Student: The target is an AsnC/Lrp transcription regulator ligand binding domain-containing protein from Nanoarchaeota: MIEAYILVNVKPGKEKDLVENLTKEIGNSLISADIVYGEYDVILKVRIESFNELRNTVVEKIRKLDYVERTITLIVAS

The starting nanobody, numbered sequentially, is: EVQLVESGGGLVQPGGSLRLSCAASGFAISDYYMAWFRQAPGKEREFVAESNDERFIFYGASVVGRFTMSRDDSKNTVYLQMNSLRAEDTAVYYCAALDKTSGSDDYQYWGQGTLVTVSS

Backbone model:
């Protein structure tokens, strides 16, 4: 199992849409989702089987959303 | 012929900065996840960063906030800007590539590496 934080920027007003979409799409892999102030708009925590699954299943689903402008994913070291 | 060539390594003092480049040939980096890894003497290879494109980037926890990965698809080149360097960043830095369509976890192409030494 790998844990990661995903920092997401979205178009203004789309933060709740992102949280709702990912809750539906990745289910139990989504540990938390918080709308925040700062350089990023939403912070996600995910738990997933492998780096390949993180890349191809979770991050690609986020990337396909037309209101997502960028992400930075932080792989938990330990 | 596929080739990845890293450059920009060298000797730098703690707190300093370096910018690494990795020039790719034989494939378009737009079709690949491009990544940086590093290996210090006597240690296992460590993930540093990976980019799908310029907007979707992964970082290892040890480099967050200090290193920035970028890419220029028109020059077929990726970069690693390393700031606030520390002695523990001393390593050979490798560029790697993984075809987005392969379904594999294993990077297919690797460069020869460029040495970064952080020493006072």
């Amino acid at each position: 199992m790998i844990e990661a934080y995903i920092l997401v920027n979205v178009k203004p007003g789309k933060e709740k849409d992102l949280v709702e979409n990912l809750t539906k799409e990745i289910g139990n892999s989504l540990i938390s989702a918080d709308i925040v102030y700062g350089e990023y708009d939403v912070i996600l925590k995910v738990r997933i089987e492998s780096f390949n699954e993180l890349r191809n299943t979770v991050v690609e689903k986020i990337r396909k959303l037309d209101y997502v402008e960028r992400t930075i994913t932080l792989i938990v070291a330990s | 012929e596929v080739q990845l060539v890293e450059s920009g390594g060298g000797l730098v003092q703690p707190g300093g900065s370096l910018r690494l480049s990795c020039a790719a040939s034989g494939f378009a980096i737009s079709d690949y996840y491009m990544a940086w890894f590093r290996q210090a003497p006597g240690k296992e290879r460590e993930f540093v960063a990976e980019s799908n494109d310029e907007r979707f980037i992964f970082y290892g926890a040890s480099v967050v906030g200090r290193f920035t990965m970028s890419r220029d698809d028109s020059k077929n080149t990726v970069y690693l800007q390393m700031n606030s360097l520390r002695a523990e960043d001393t390593a050979v830095y490798y560029c790697a590539a993984l075809d987005k369509t392969s379904g594999s976890d294993d990077y297919q192409y690797w460069g020869q590496g460029t040495l970064v030494t952080v020493s006072s």

Tutor: Every structure here is computed, and each verdict on binding comes from those predicted interfaces rather than from measurement.

Student: The first step is F58M, in the binder's CDR2. What happens?

Tutor: It gives a large predicted gain. F58 lies against the target's helix residues F51, L54 and R55 and its strand residue T73. M58 keeps all but R55, and flexible methionine may fit this largely hydrophobic patch better than a rigid ring. Elsewhere, binder Y33 gains a hydrogen bond to target E60, while binder D53 loses its salt bridge to target R63. F58M enters the parent sequence.

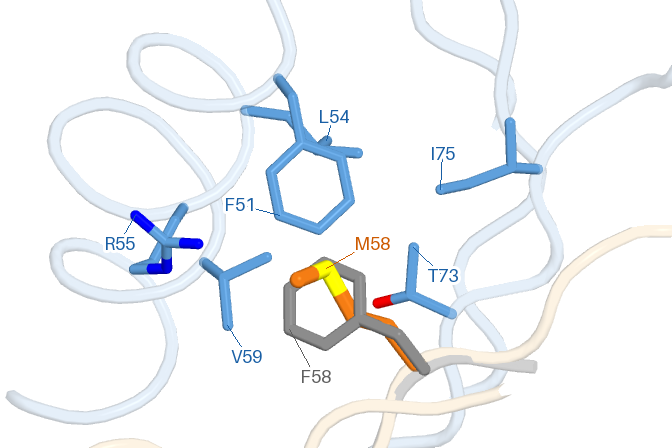
F58M beside target F51, L54, R55 and T73, with the old side chain gray, the new one orange and target residues blue. In every panel, a dashed line is a polar contact in that particular model; the text counts only contacts that most of the models share.

Student: What about restoring M58F, together with G103Y in CDR3?

Tutor: That is a predicted loss. The ring regains target R55 and adds V59, and Y103 makes a backbone hydrogen bond to target N52, which glycine only grazes. Binder Y33 loses its bond to target E60. The result agrees with the earlier preference for methionine, though G103Y may contribute.

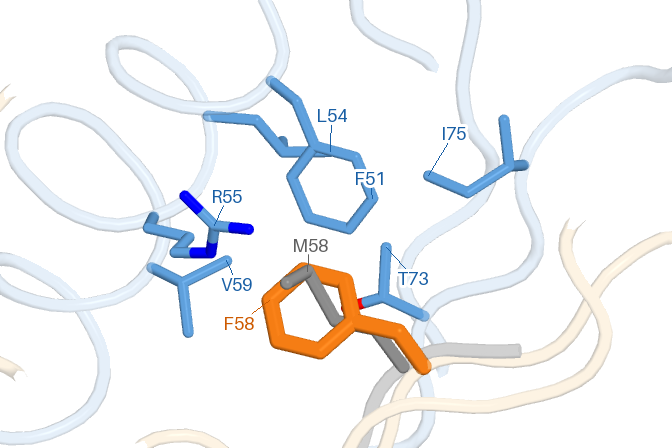
M58F with target F51, L54, R55, V59 and T73.

Student: And M58S with its CDR2 neighbor Y59I?

Tutor: The predicted loss is large. Serine reaches only target T73, abandoning F51 and L54, and binder F47 and E50 also lose touch with F51. I59 keeps tyrosine's backbone hydrogen bonds to target T73 and I75, but not its packing against I72 and L74. Both substitutions strip away hydrophobic contact, so either could be responsible.

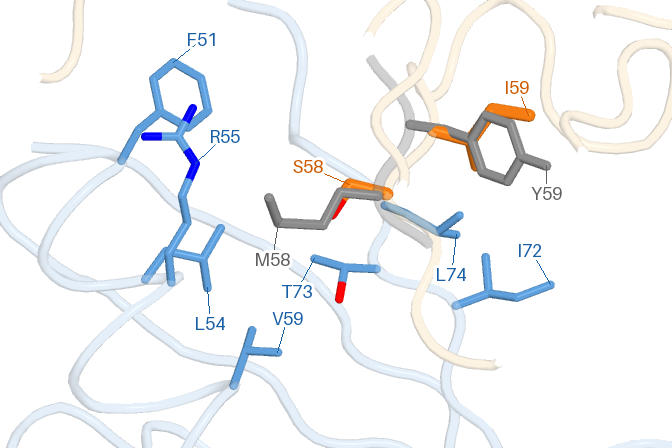
M58S and Y59I with target F51, L54, I72, T73 and L74.

Student: How does Y33Q, in CDR1, fare with M58N?

Tutor: Again there is a large predicted loss, and the binder can no longer be placed reliably, so its new contacts are unknown. In the parent sequence, Y33 rests against target R55 and bonds to E60, while M58 covers target F51 and L54. A short polar amide probably suits that patch poorly, but the substitutions cannot be separated.

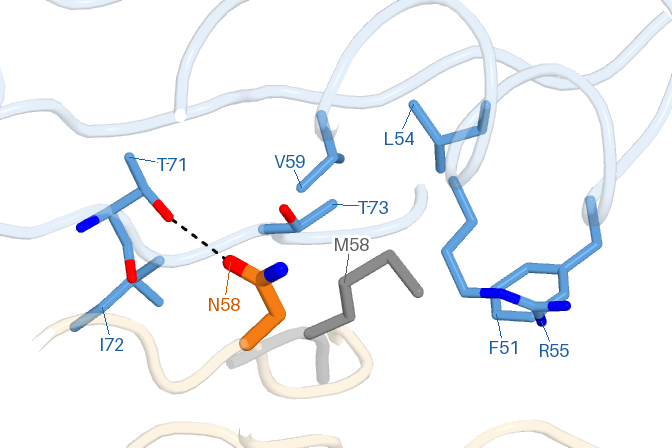
M58N with target F51, L54, R55 and T73.

Student: What comes of N52T and Y59R, both in CDR2?

Tutor: A large predicted loss, with no trustworthy binding arrangement. Binder N52 hydrogen-bonds to target E60 in the parent sequence, and Y59 lies over target I72 and L74. Arginine would bring a charge to those nonpolar side chains, a plausible cost, although threonine may share the blame.

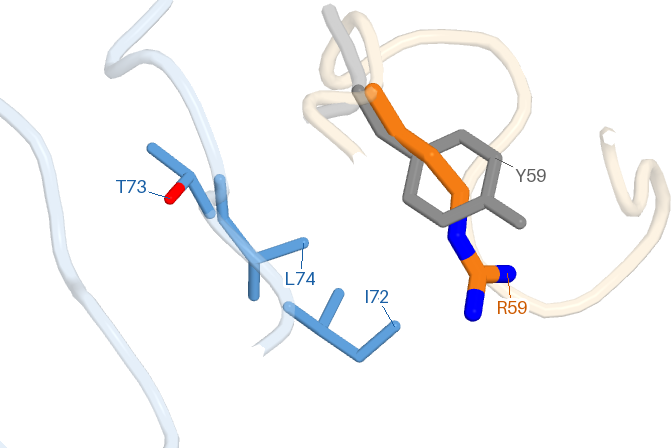
Y59R with target I72, T73 and L74.

Student: Suppose the binder takes N52F and G103H.

Tutor: This pair brings a predicted gain. F52 trades asparagine's hydrogen bond with target E60 for contact with R63, and aromatic rings often sit well against arginine. H103 makes a backbone hydrogen bond to target N52, while binder Y33 loses its bond to E60. Neither substitution can take sole credit, and both join M58 in the parent sequence.

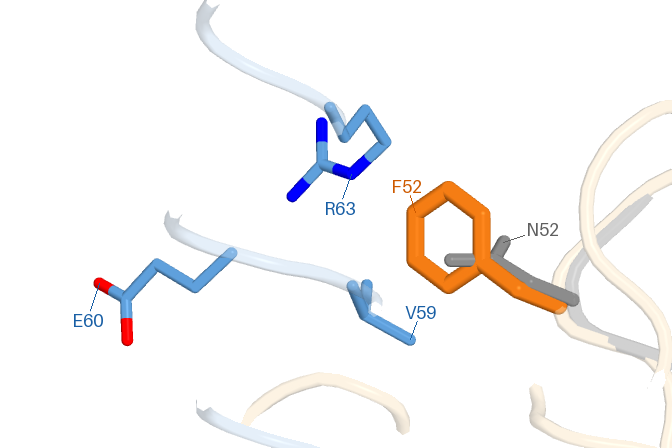
N52F with target V59, E60 and R63.

Student: What do Y33F and M58E do?

Tutor: They produce a large predicted loss and leave the binder's placement uncertain. F33 retains the kind of ring that meets target R55, whereas E58 puts a negative charge where methionine touches target F51, L54 and T73. Burying that charge seems the likelier problem, though it is not tested alone.

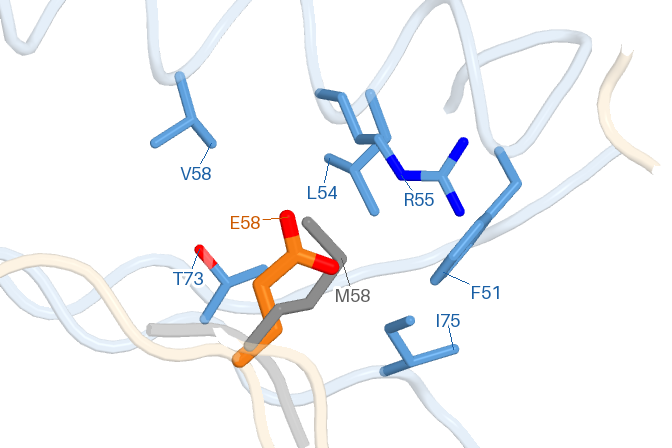
M58E with target F51, L54, R55 and T73.

Student: And S102R by itself, in CDR3?

Tutor: Predicted binding is essentially unchanged. Neither serine nor arginine keeps up any contact with the target, which probably explains the tolerance. Nearby, binder S104 picks up a backbone hydrogen bond to target R55, without evident benefit. The parent sequence keeps S102.

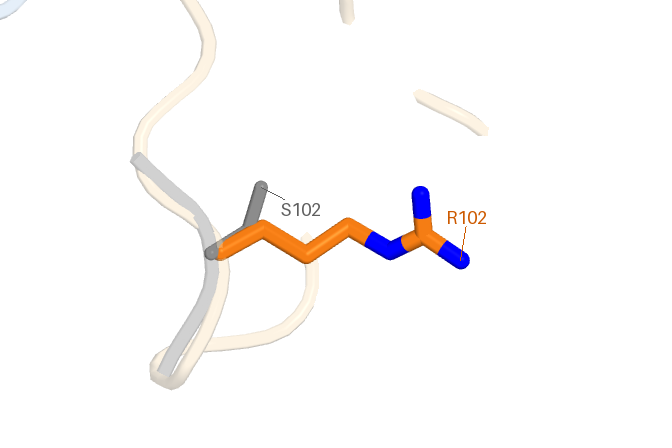
S102R, with no target residue close enough to be drawn.

Student: What does the next step, Y33D, do?

Tutor: It leads to a predicted loss. Aspartate replaces tyrosine's packing against target R55 with a salt bridge, and binder E50 and F52 come into contact with that arginine, but binder Y107 loses its hydrogen bond to it. The salt bridge may not repay the cost of pulling a charged group out of water.

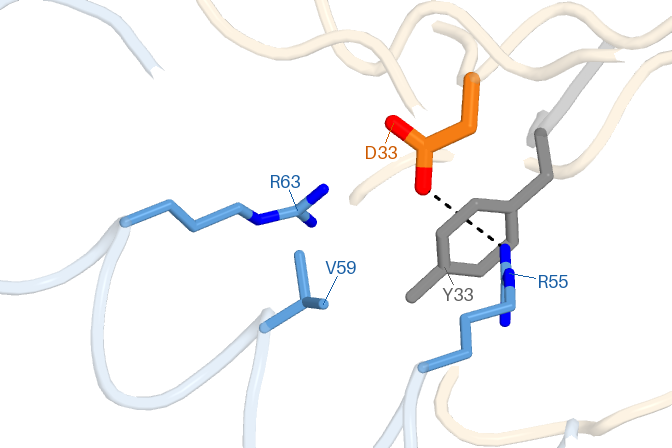
Y33D with target R55, V59 and R63.

Student: How about Y33P with F52V?

Tutor: Here the predicted loss is large. Proline gives up tyrosine's contact with target R55, while the smaller V52 still touches target R63. Binder D53 regains its salt bridge to R63, but that does not compensate. Removing both rings may leave the target's helix poorly covered, and proline could also strain CDR1.

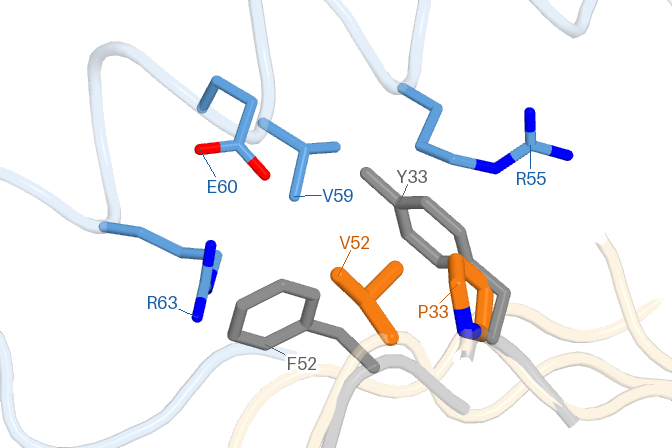
Y33P and F52V with target R55, V59, E60 and R63.

Student: What if Y59M is paired with H103T?

Tutor: The outcome is a predicted loss. M59 keeps the backbone bonds to target T73 and I75 and the contact with I72, but no longer reaches L74. T103 bonds to target N52 through the backbone, just as histidine does. Losing the broad tyrosine ring is the more visible cost, though H103T may also matter.

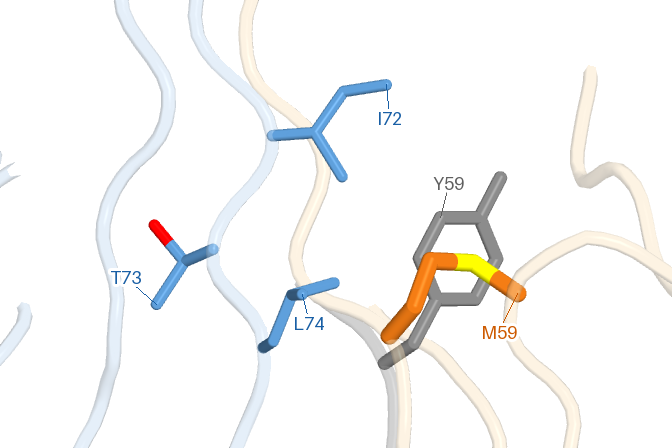
Y59M with target I72, T73 and L74.

Student: And D53S with I57L, both in CDR2?

Tutor: Together they yield a predicted gain, which the contacts do little to explain. Neither D53 nor S53 engages the target consistently here, and L57 makes the same backbone hydrogen bonds as isoleucine, to target T71 and T73. Binder F56 does gain contact with target E69, so the loop may settle better along the strand. Both substitutions pass into the parent sequence.

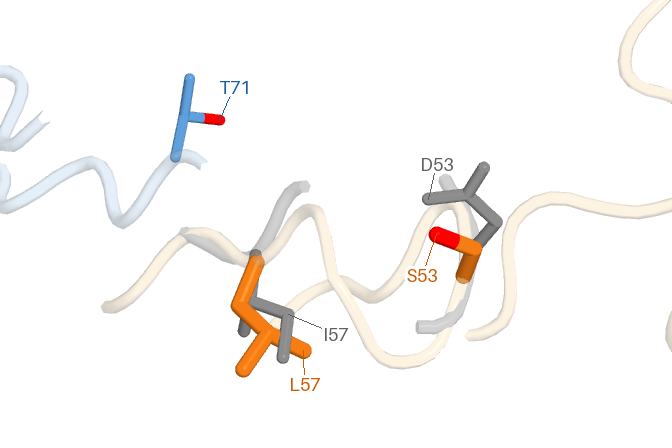
D53S and I57L with target T71.

Student: What follows from F52L and R55T in the binder's CDR2?

Tutor: A large predicted loss follows. L52 leaves target R63 for target R55, V58 and V59. T55 keeps the contact with target R70 and the backbone bond to T71, but lacks arginine's hydrogen bond to the backbone of E69. Binder Y33 also loses the bond it has in this parent sequence to target R63, and binder F56 slips off E69. Weaker holds on both R63 and E69 could explain the result.

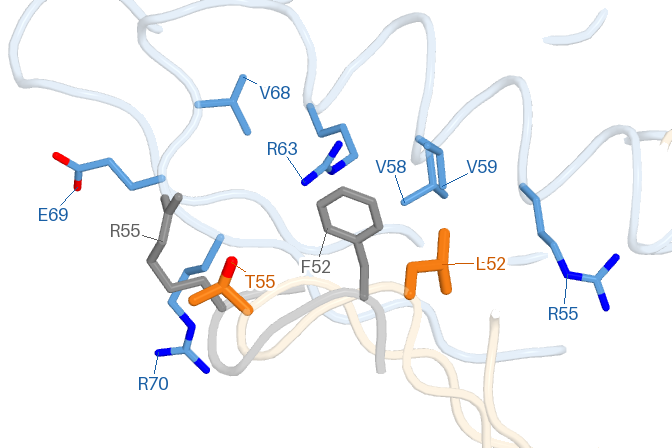
Binder F52L and R55T with target R55, V58, V59, R63, E69 and R70.

Student: What about Y33I alone?

Tutor: There is no appreciable predicted change. Isoleucine only brushes target R55 and cannot make tyrosine's hydrogen bond to R63, so those contacts appear dispensable here. That suggests aspartate's earlier trouble lies more in its charge than in the missing ring. Y33 stays.

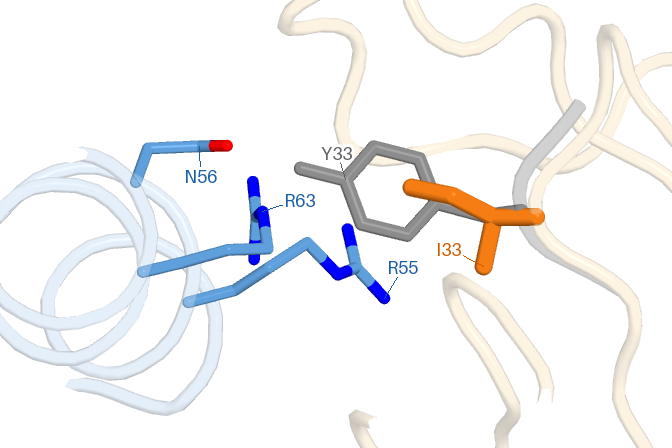
Y33I with target R55, N56 and R63.

Student: How does S102R do alongside S104T in CDR3?

Tutor: The combination is a predicted loss. R102, like serine, stays clear of the target. T104 makes a backbone hydrogen bond to target R55, which S104 hardly reaches, while binder Y33 loses its bond to target R63. These contacts offer no clear explanation. S102R is neutral in an earlier parent sequence, which points tentatively to S104T or the pairing.

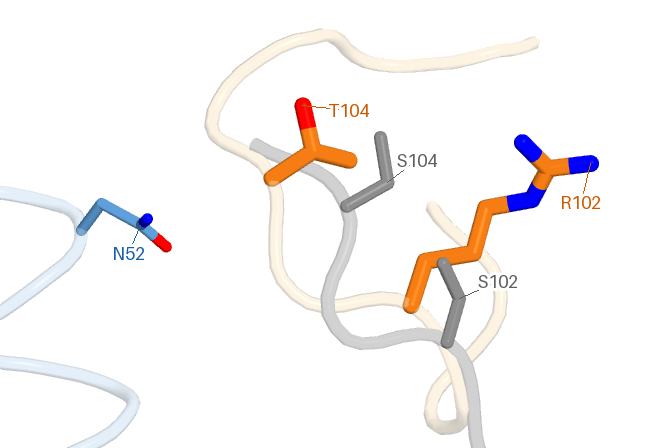
S102R and S104T with target N52.

Student: And R55P with F56N, in the binder's CDR2?

Tutor: They cause a large predicted loss. P55 touches target R63 but gives up arginine's contacts with E69, R70 and T71. N56 hydrogen-bonds to target R63, yet loses phenylalanine's reach across that same stretch of strand. Binder L57 also loses its backbone bond to target T71, and binder Y33 and F52 let go of R63. Proline has no backbone NH to donate and may disrupt the strand pairing, though the lost ring could matter as much.

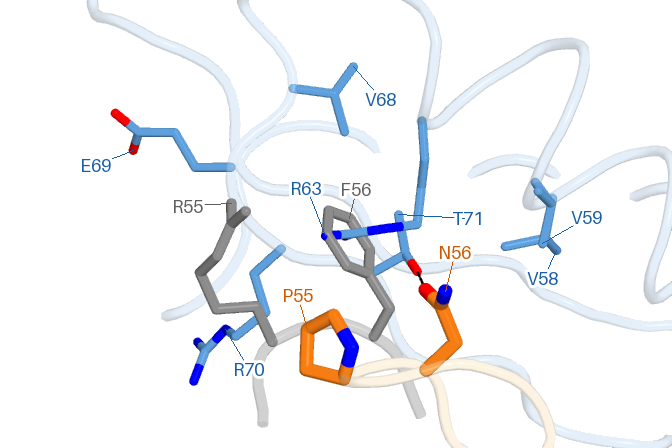
Binder R55P and F56N with target R63, E69, R70 and T71.

Student: Which design comes out best overall?

Tutor: The one carrying N52F, D53S, I57L, F58M and G103H, which has a confidently modelled interface and a large predicted gain over the start: EVQLVESGGGLVQPGGSLRLSCAASGFAISDYYMAWFRQAPGKEREFVAESFSERFLMYGASVVGRFTMSRDDSKNTVYLQMNSLRAEDTAVYYCAALDKTSHSDDYQYWGQGTLVTVSS

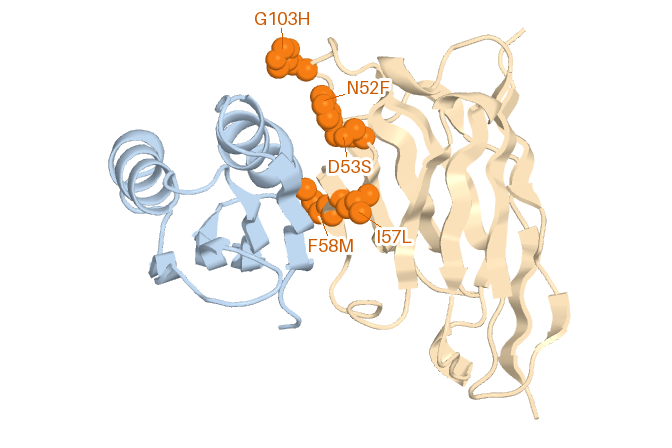
The final complex, with the target pale blue, the binder pale orange and the side chains that differ from the start as orange spheres.

Student: So what does this target want from a binder?

Tutor: The predictions favor a CDR2 that runs alongside the target's strand, with binder R55, L57 and Y59 making backbone hydrogen bonds to target T71, T73 and I75. They favor a flexible hydrophobic side chain at binder position 58, where methionine covers target F51, L54 and I75, with framework F47 also touching F51 and I75. Rings appear to suit binder positions 52 and 56, against target R63, and position 59, over target I72 and L74, although those preferences rest on paired substitutions.

Target R55 is met by a salt bridge from binder E50, a hydrogen bond from Y107 and the ring of Y33, where isoleucine does about as well. The predictions argue against aspartate at binder position 33 and, less directly, against small polar or charged residues at 58, replacing Y59, and proline at 33 or 55. An extra salt bridge or hydrogen bond is not by itself a sign of better predicted binding.